We start with a nanobody that sits with its three binding loops against a nitroreductase domain-containing protein.

The target reads: MPDIFDVLSERRSIRSYTGEEVSEDHLNIILEAACSAPSAGNLQAYEIVVVRDPDRKKLLARASYNQNFMINASVHLVFLSVPQRSSTRYGRRGAELYSLQDATIAATFAMLAAHALGYGTCWIGAFDDSKVMEVVKAPPDRRPVAIIVIGKTREVERPTRRRKMESFVFSEVHGAPFVHKPTMPKLLREGC

The starting nanobody reads: QVQLVESGGGLVQAGGSLRLACIASGRSFSDYNMAWFRQAPGKEREFVAAIGSFLGRPYYGESVKGRFTISRDNAKNTVYLQMNRLKPEDTAVYFCAARPSSSPGRNFGGYYDFWGQGTQVTVSS

Predicted complex (target, then binder):
Amino acid sequence: MPDIFDVLSERRSIRSYTGEEVSEDHLNIILEAACSAPSAGNLQAYEIVVVRDPDRKKLLARASYNQNFMINASVHLVFLSVPQRSSTRYGRRGAELYSLQDATIAATFAMLAAHALGYGTCWIGAFDDSKVMEVVKAPPDRRPVAIIVIGKTREVERPTRRRKMESFVFSEVHGAPFVHKPTMPKLLREGC
Amino acid sequence: QVQLVESGGGLVQAGGSLRLACIASGRSFSDYNMAWFRQAPGKEREFVAAIGSFLGRPYYGESVKGRFTISRDNAKNTVYLQMNRLKPEDTAVYFCAARPSSSPGRNFGGYYDFWGQGTQVTVSS
């Protein structure tokens, strides 16, 4: 199994899937990885809808502005934030920020675990929230945060460029240069 | 611009029924999520029901679940609220609301872009 730095350096957004199934054991491991994510107050203010039904996947692709490559991914994990679970303890900040962070971190852990198991993944952030809610029959107070599509792929994607490190990393105060020394080559993208 | 006009309000005895209608003018009614809210005197506006534009899925507030039914007729640009087994606490001004389905970050119980002027529903004991 690849180490964490292999996963971080090699993960790509995959938009071509074979249609082959993700095994039940692997799906369980991916969900367990999501569950291990940190959350504000350990509240886990998120829910995950596991979608494998072909017709529902077609509806999710339509709800995601017709990103039809999604249809051939074996599994869609729809991450919903649960604002009230966090706001009961943290008020407005829980509802507006912490629950969004909780769902986002859990989705990230799931995506990285799926890559570590040898699957392609794509983070879908471009969708119509209300349509996604209709497809998965979400209660009205839930908010879709991300859809992670997971499946077997033969696609190999090139690493994408990244912003120059000093354009977004600062020392002590915003705008003060942080001097980056290249250290782990496999994590370095073109442009850094 | 979408204009929304409610009708069907009135006085009814407890246990009775009313059917509210909201007629939308303007283009693309079928692309709008539609909702009903209500506001009793001295209280905050309360979510009652919504119906999605994509699959027509209805959503209900807890206080009306099982008693109220929302529906839509895209051919008539109309959304309906069938209110059964009415109680005195259902007394309020009922507002129709609309928003485009395309806006990210919105849920069905959140903010709506267009509102009607409201129709009074009074339930006597």

Nothing here is measured: the structures and the effects on binding are all predictions. Residues are numbered sequentially along each chain, not by an antibody scheme.

In the binder's CDR2, Phe54 and Leu55 rest on a helical surface around target Leu59 and Val135, while the loop's backbone hydrogen-bonds to target Glu134. From CDR1, Asn33 bonds to target Ser130. CDR3 runs past target Asp128, Asp129 and Met133 toward Pro140 and Arg143. This design is our first incumbent, the best so far, and each candidate is built on the incumbent of the moment and compared with it.

Under G52K and R106H, predicted binding is severely impaired. Binder Gly52 only grazes target Glu134, and binder Arg106 grazes target Asp129 and Met133; the candidate has no reliable placement. A lysine may crowd CDR2 where glycine fits, but we cannot separate the two mutations.

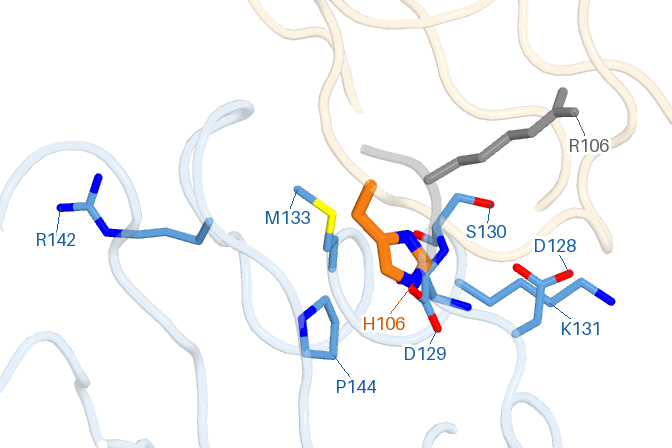
R106H is overlaid on the earlier pose, with the old side chain gray, the new one orange, and target residues including Asp129 and Met133 blue. Each close-up shows one of several predicted models, with close polar atoms joined by dashes; a bond that most other predictions lack is treated as absent in the text.

The S101L, F108K candidate is predicted to bind worse, so we drop it. In the incumbent, the Ser101 backbone bonds to target Ser130, and Phe108 lies against target Ser130 and Met133. The new arrangement is too uncertain to tell us which mutation does the harm.

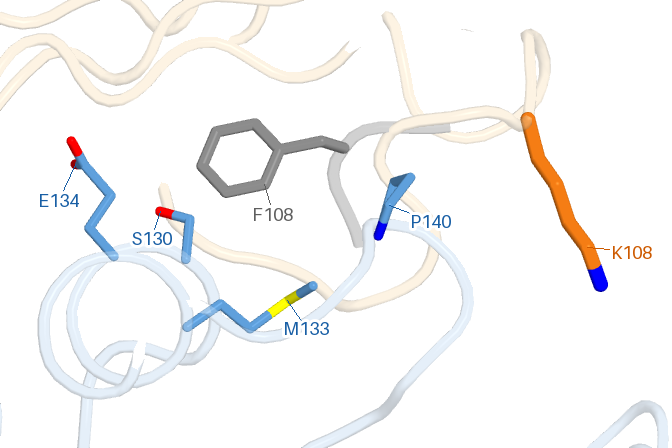
F108K is overlaid on the earlier pose beside target Ser130, Met133, Glu134 and Pro140.

The S101G change is neutral for predicted binding. Glycine keeps the bond to target Ser130, which makes sense for a bond made by the backbone. Binder Gly105 loses its bond to target Asp129 at no apparent cost. A tie leaves the incumbent in place.

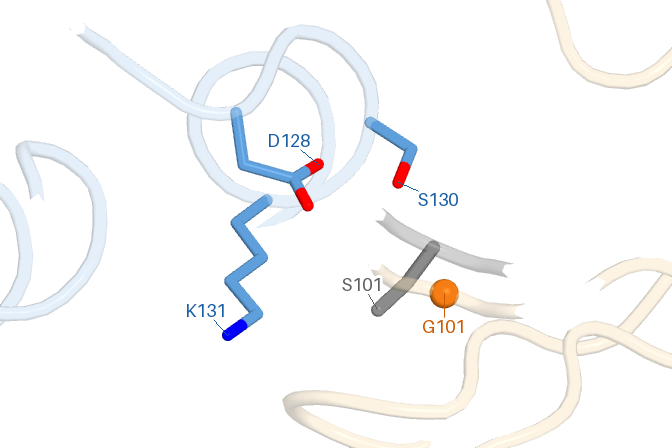
S101G appears with target Asp128, Ser130 and Lys131.

For this binder, R57T with F108L is computed to be binding-neutral. Thr57 gives up arginine's contact with target Lys137, but keeps the backbone bond to target Glu134 and adds a side-chain bond to it. Leu108 only skims the surface that phenylalanine covers, and binder Ser102 releases target Asp128. Gains and losses may cancel.

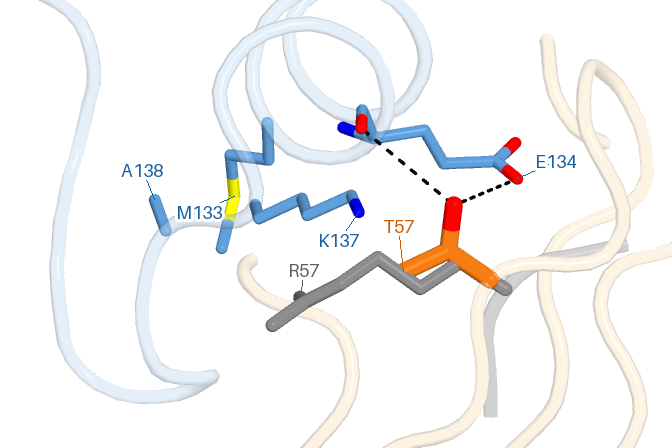
R57T appears with target Met133, Glu134, Lys137 and Ala138.

Predicted binding is preserved under F108D. The ring's contacts with target Ser130 and Met133 vanish, and aspartate finds no lasting partner. Binder Arg106 also comes near the similarly charged target Arg143, and binder Gly105 loses its bond to target Asp129. Since all this is tolerated, the ring at 108 seems dispensable.

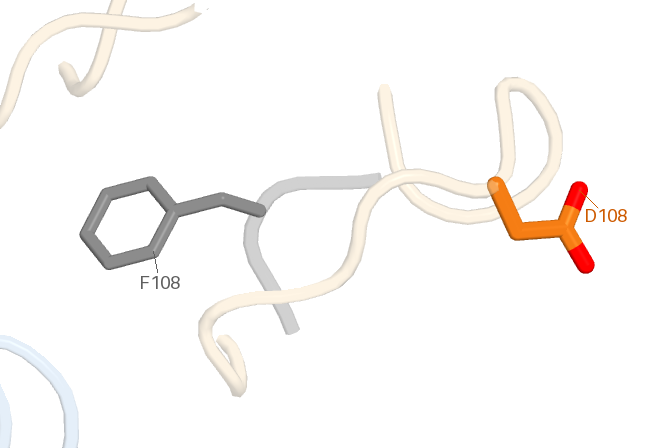
F108D is shown with the old binder overlaid on the new pose and no target residue close enough to draw.

The G56D, R106L candidate brings no predicted gain or loss. Asp56 retains glycine's backbone bond to target Glu134, while position 106 trades faint contacts with target Asp129 and Met133 for a faint one with Pro140. Binder Pro104 gains contact with target Arg143, perhaps offsetting the lost links from binder Gly105 to target Asp129 and binder Phe108 to target Ser130.

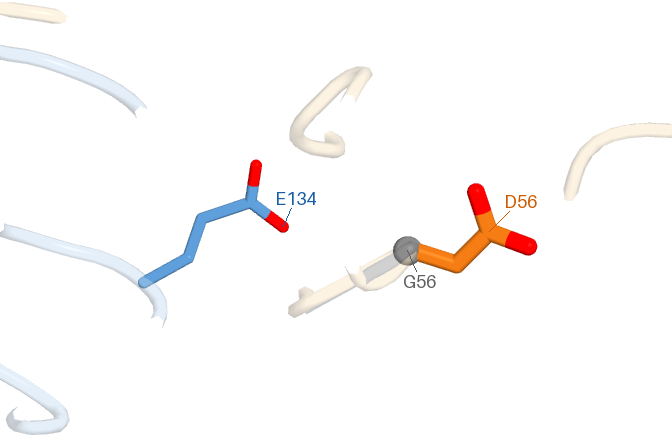
G56D appears beside target Glu134.

The combined S53N and L55M change hurts predicted binding. Binder Ser53 is only marginally in contact, but Leu55 nestles against target Leu59, Glu134 and Val135. The candidate cannot be placed with confidence. Flexible methionine might fit less snugly than branched leucine, or asparagine might disturb the loop.

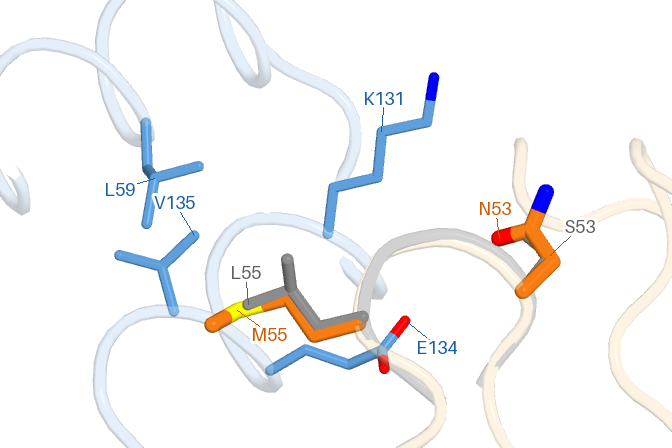
L55M and S53N appear with target Leu59, Lys131, Glu134 and Val135.

For this binder, N33S with R57A is expected to hinder binding. Both mutations shorten side chains that reach the target: Asn33 bonds to target Ser130, and Arg57 lies along target Glu134 and Lys137. Lost reach is a plausible cause, though we have no dependable new structure to check.

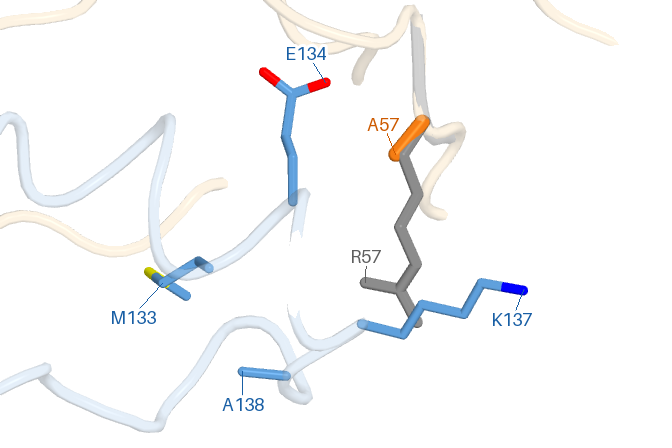
R57A appears with target Met133, Glu134, Lys137 and Ala138.

Under S101R and P104R, modelled binding is preserved. Arg101 loses serine's backbone bond to target Ser130 and merely brushes target Asp128; Arg104, like the proline, brushes target Asp129. Neither forms a salt bridge, so placing positive charge near these acids is apparently not enough.

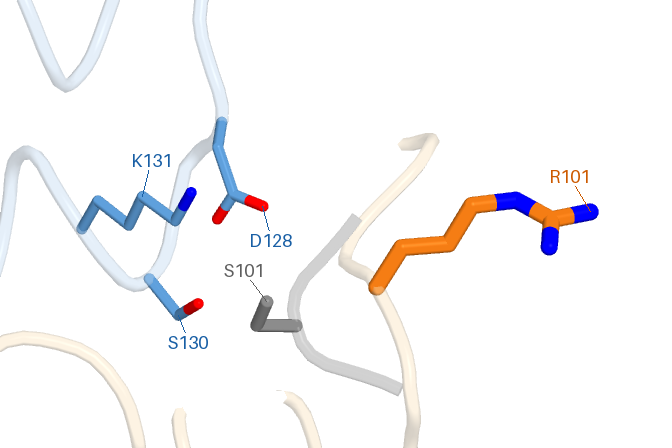
S101R appears with target Asp128, Ser130 and Lys131.

The F54I, S102T candidate is predicted to bind far worse, and we discard it. The incumbent's Phe54 touches target Leu59, Arg62, Lys131 and Val135, and its Ser102 backbone bonds to target Asp128. No trustworthy pose emerges afterward. Losing the broad ring is a natural suspect, although threonine could contribute.

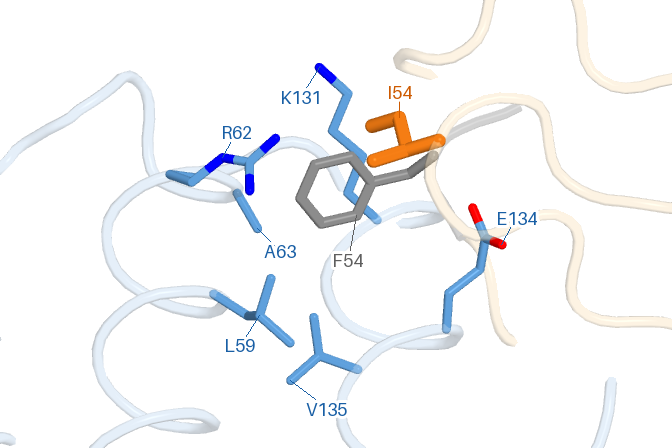
F54I is overlaid on the earlier pose among target residues including Leu59, Arg62, Lys131 and Val135.

The combined R106F and F108I change greatly helps predicted binding. Where Arg106 hardly reaches the target, Phe106 settles against target Ser130 and Met133, the patch formerly covered by binder Phe108. Ile108 makes no stable contact. Binder Pro104 now leans on target Asp129 and Arg143, while binder Gly105 loses its bond to Asp129. A ring suits methionine's nonpolar side chain, and the loop may present it better from 106, but the credit belongs to the pair. Both mutations enter the new incumbent.

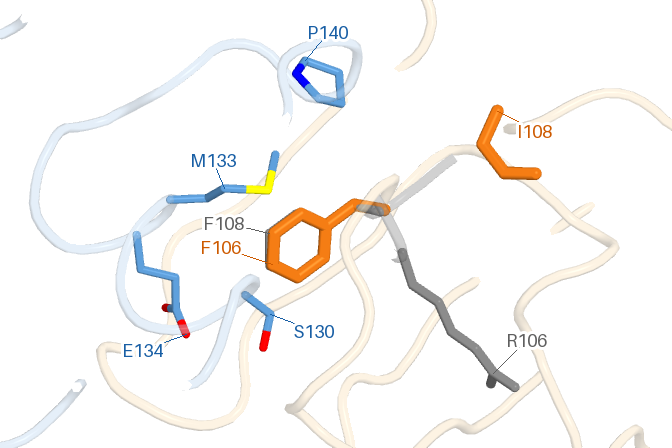
R106F and F108I appear near target Ser130 and Met133, with the old binder overlaid on the new pose.

For this binder, F54L with R57K strongly hinders predicted binding, and the candidate's placement is unresolved. These mutations look conservative, yet leucine lacks the flat face that Phe54 offers the target's helices. Lysine likewise lacks the branched head of Arg57, which in this incumbent bonds to the backbone of target Lys137 and Ala138. Either loss could matter.

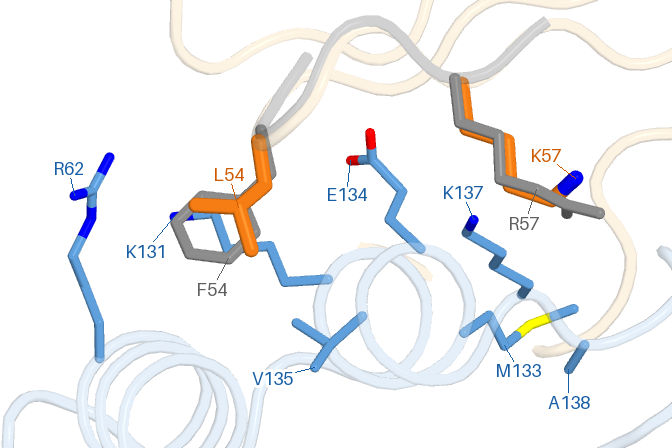
F54L and R57K appear with target residues including Arg62, Glu134, Val135 and Lys137.

Predicted binding is impaired under S102V. Serine's backbone bond to target Asp128 gives way to a bond between the valine backbone and that of target Asp129. That exchange does not by itself explain the decline.

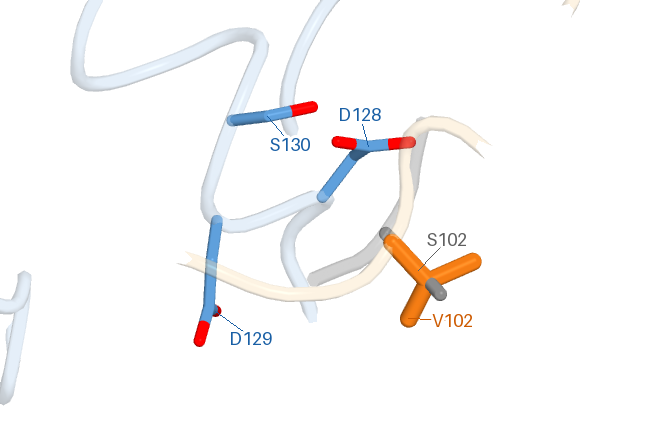
S102V appears with target Asp128, Asp129 and Ser130.

The S53F, G105V candidate is computed to bind far worse, so it goes. In the incumbent, the Ser53 backbone bonds to target Glu134, and Gly105 lightly touches target Met133 and Pro140. We get no convincing pose for their replacements. Bulk at 53 may disrupt the grip on Glu134, or branched valine may strain CDR3.

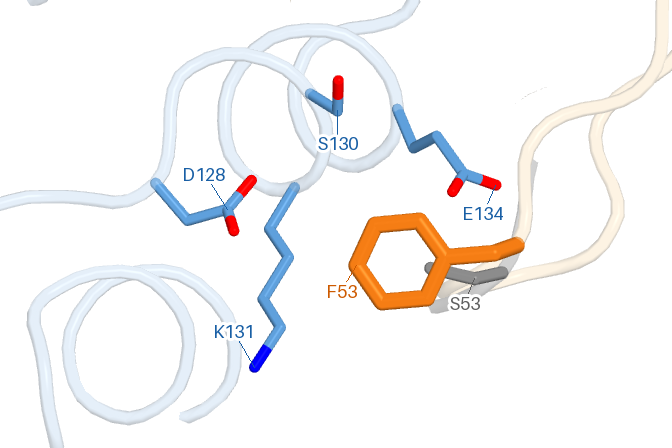
S53F appears with target Asp128, Ser130, Lys131 and Glu134.

The G105F change helps predicted binding. Glycine has no side chain to offer, whereas Phe105 spreads across target Pro83, Asp141, Arg142 and Arg143. Its neighbours join in: binder Phe106 now rests on target Pro140 and bonds to it backbone to backbone, and binder Asn107 meets target Asp141. The added surface apparently outweighs the lost bond from binder Ser102 to target Asp128. This mutation stands alone, so it earns the credit, and it joins the incumbent.

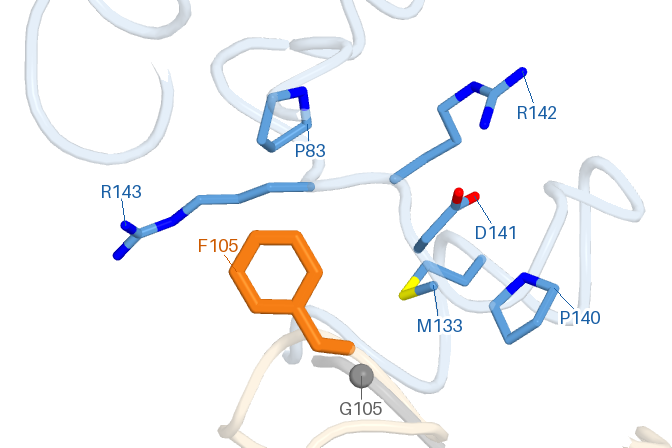
G105F appears with target residues including Pro83, Asp141, Arg142 and Arg143.

For this binder, F54I alone sharply hinders predicted binding. With phenylalanine, the binder spans target Leu59, Arg62, Lys131 and Val135; with isoleucine, it has no well-defined seat. Now position 54 is isolated, and being hydrophobic is evidently insufficient. The ring probably has the breadth to cover both the nonpolar residues and the carbon stems of the arginine and lysine.

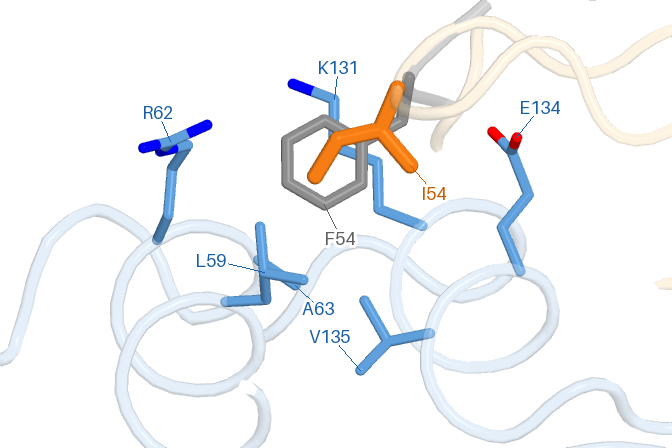
F54I appears with target residues including Leu59, Arg62, Lys131 and Val135.

Under F106N, expected binding is badly impaired. Asparagine holds none of phenylalanine's contacts with target Ser130, Met133 and Pro140, not even the backbone bond. The effect spreads: binder Phe105 leaves target Pro83 and Asp141, and binder Ser101 leaves target Lys131. This suggests that the ring at 106 anchors the surrounding loop.

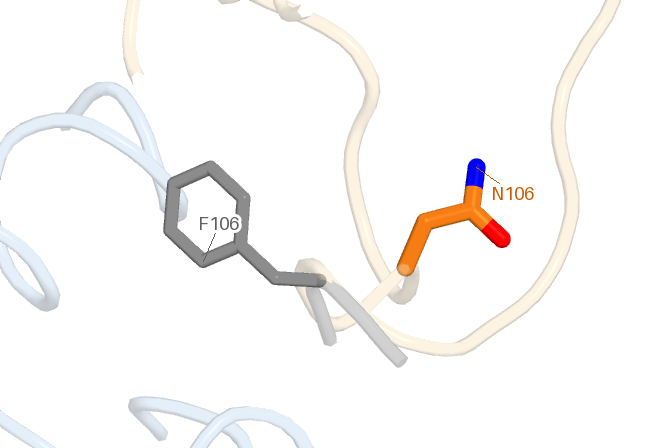
F106N is shown with the old binder overlaid on the new pose and no target residue near enough to draw.

The N33D, R99K candidate is predicted to bind far better, and both mutations pass into the incumbent. Asp33 keeps asparagine's bond to target Ser130, which Lys99, like the arginine, scarcely touches. Binder Ser101 gains a bond to target Asp129, backbone to backbone, so CDR3 may be seated better. Yet Asp33 also puts negative charge near target Glu134, normally a penalty. The contacts do not explain so large a gain, and neither mutation can claim it alone.

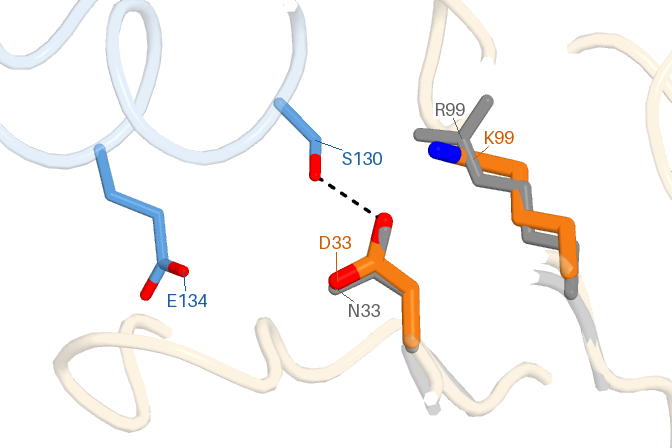
N33D and R99K appear with target Ser130 and Glu134.

That incumbent is the best design overall. It carries N33D, R99K, G105F, R106F and F108I, has a confidently modelled interface, and is predicted to bind far better than the starting nanobody.

Its sequence reads: QVQLVESGGGLVQAGGSLRLACIASGRSFSDYDMAWFRQAPGKEREFVAAIGSFLGRPYYGESVKGRFTISRDNAKNTVYLQMNRLKPEDTAVYFCAAKPSSSPFFNIGGYYDFWGQGTQVTVSS

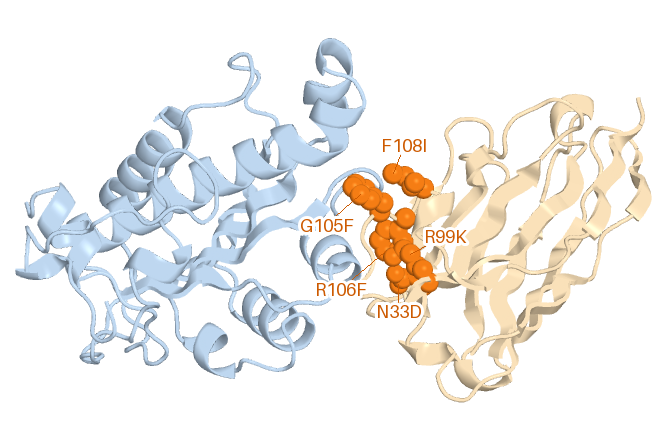
The whole final complex shows the target in pale blue and the binder in pale orange, with side chains that differ from the start as orange spheres.

So what does this target want from a binder? The predictions favor aromatic side chains at three binder positions: Phe54 on the helical patch around target Leu59 and Val135, Phe106 over target Ser130, Met133 and Pro140, and Phe105 against target Pro83 and Asp141 through Arg143. A ring at binder position 108 appears unnecessary.

They also favor a CDR2 backbone, from 53 through 57, that hydrogen-bonds to target Glu134, with binder Leu55 and Arg57 lying against the surface, although threonine at 57 is tolerated in the pair tried. Binder Asp33, bonded to target Ser130, is favored together with Lys99. Binder position 101 is more forgiving, accepting glycine, or arginine alongside P104R, in the starting design.

The predictions argue against isoleucine in place of the binder's ring at 54, small polar asparagine at 106, and valine at 102. They also caution against enlarging binder residues 52 and 53, though that evidence comes only from paired mutations. Above all, they favor broad rings on these three patches, with the backbone bonds to target Glu134 and Ser130 left intact.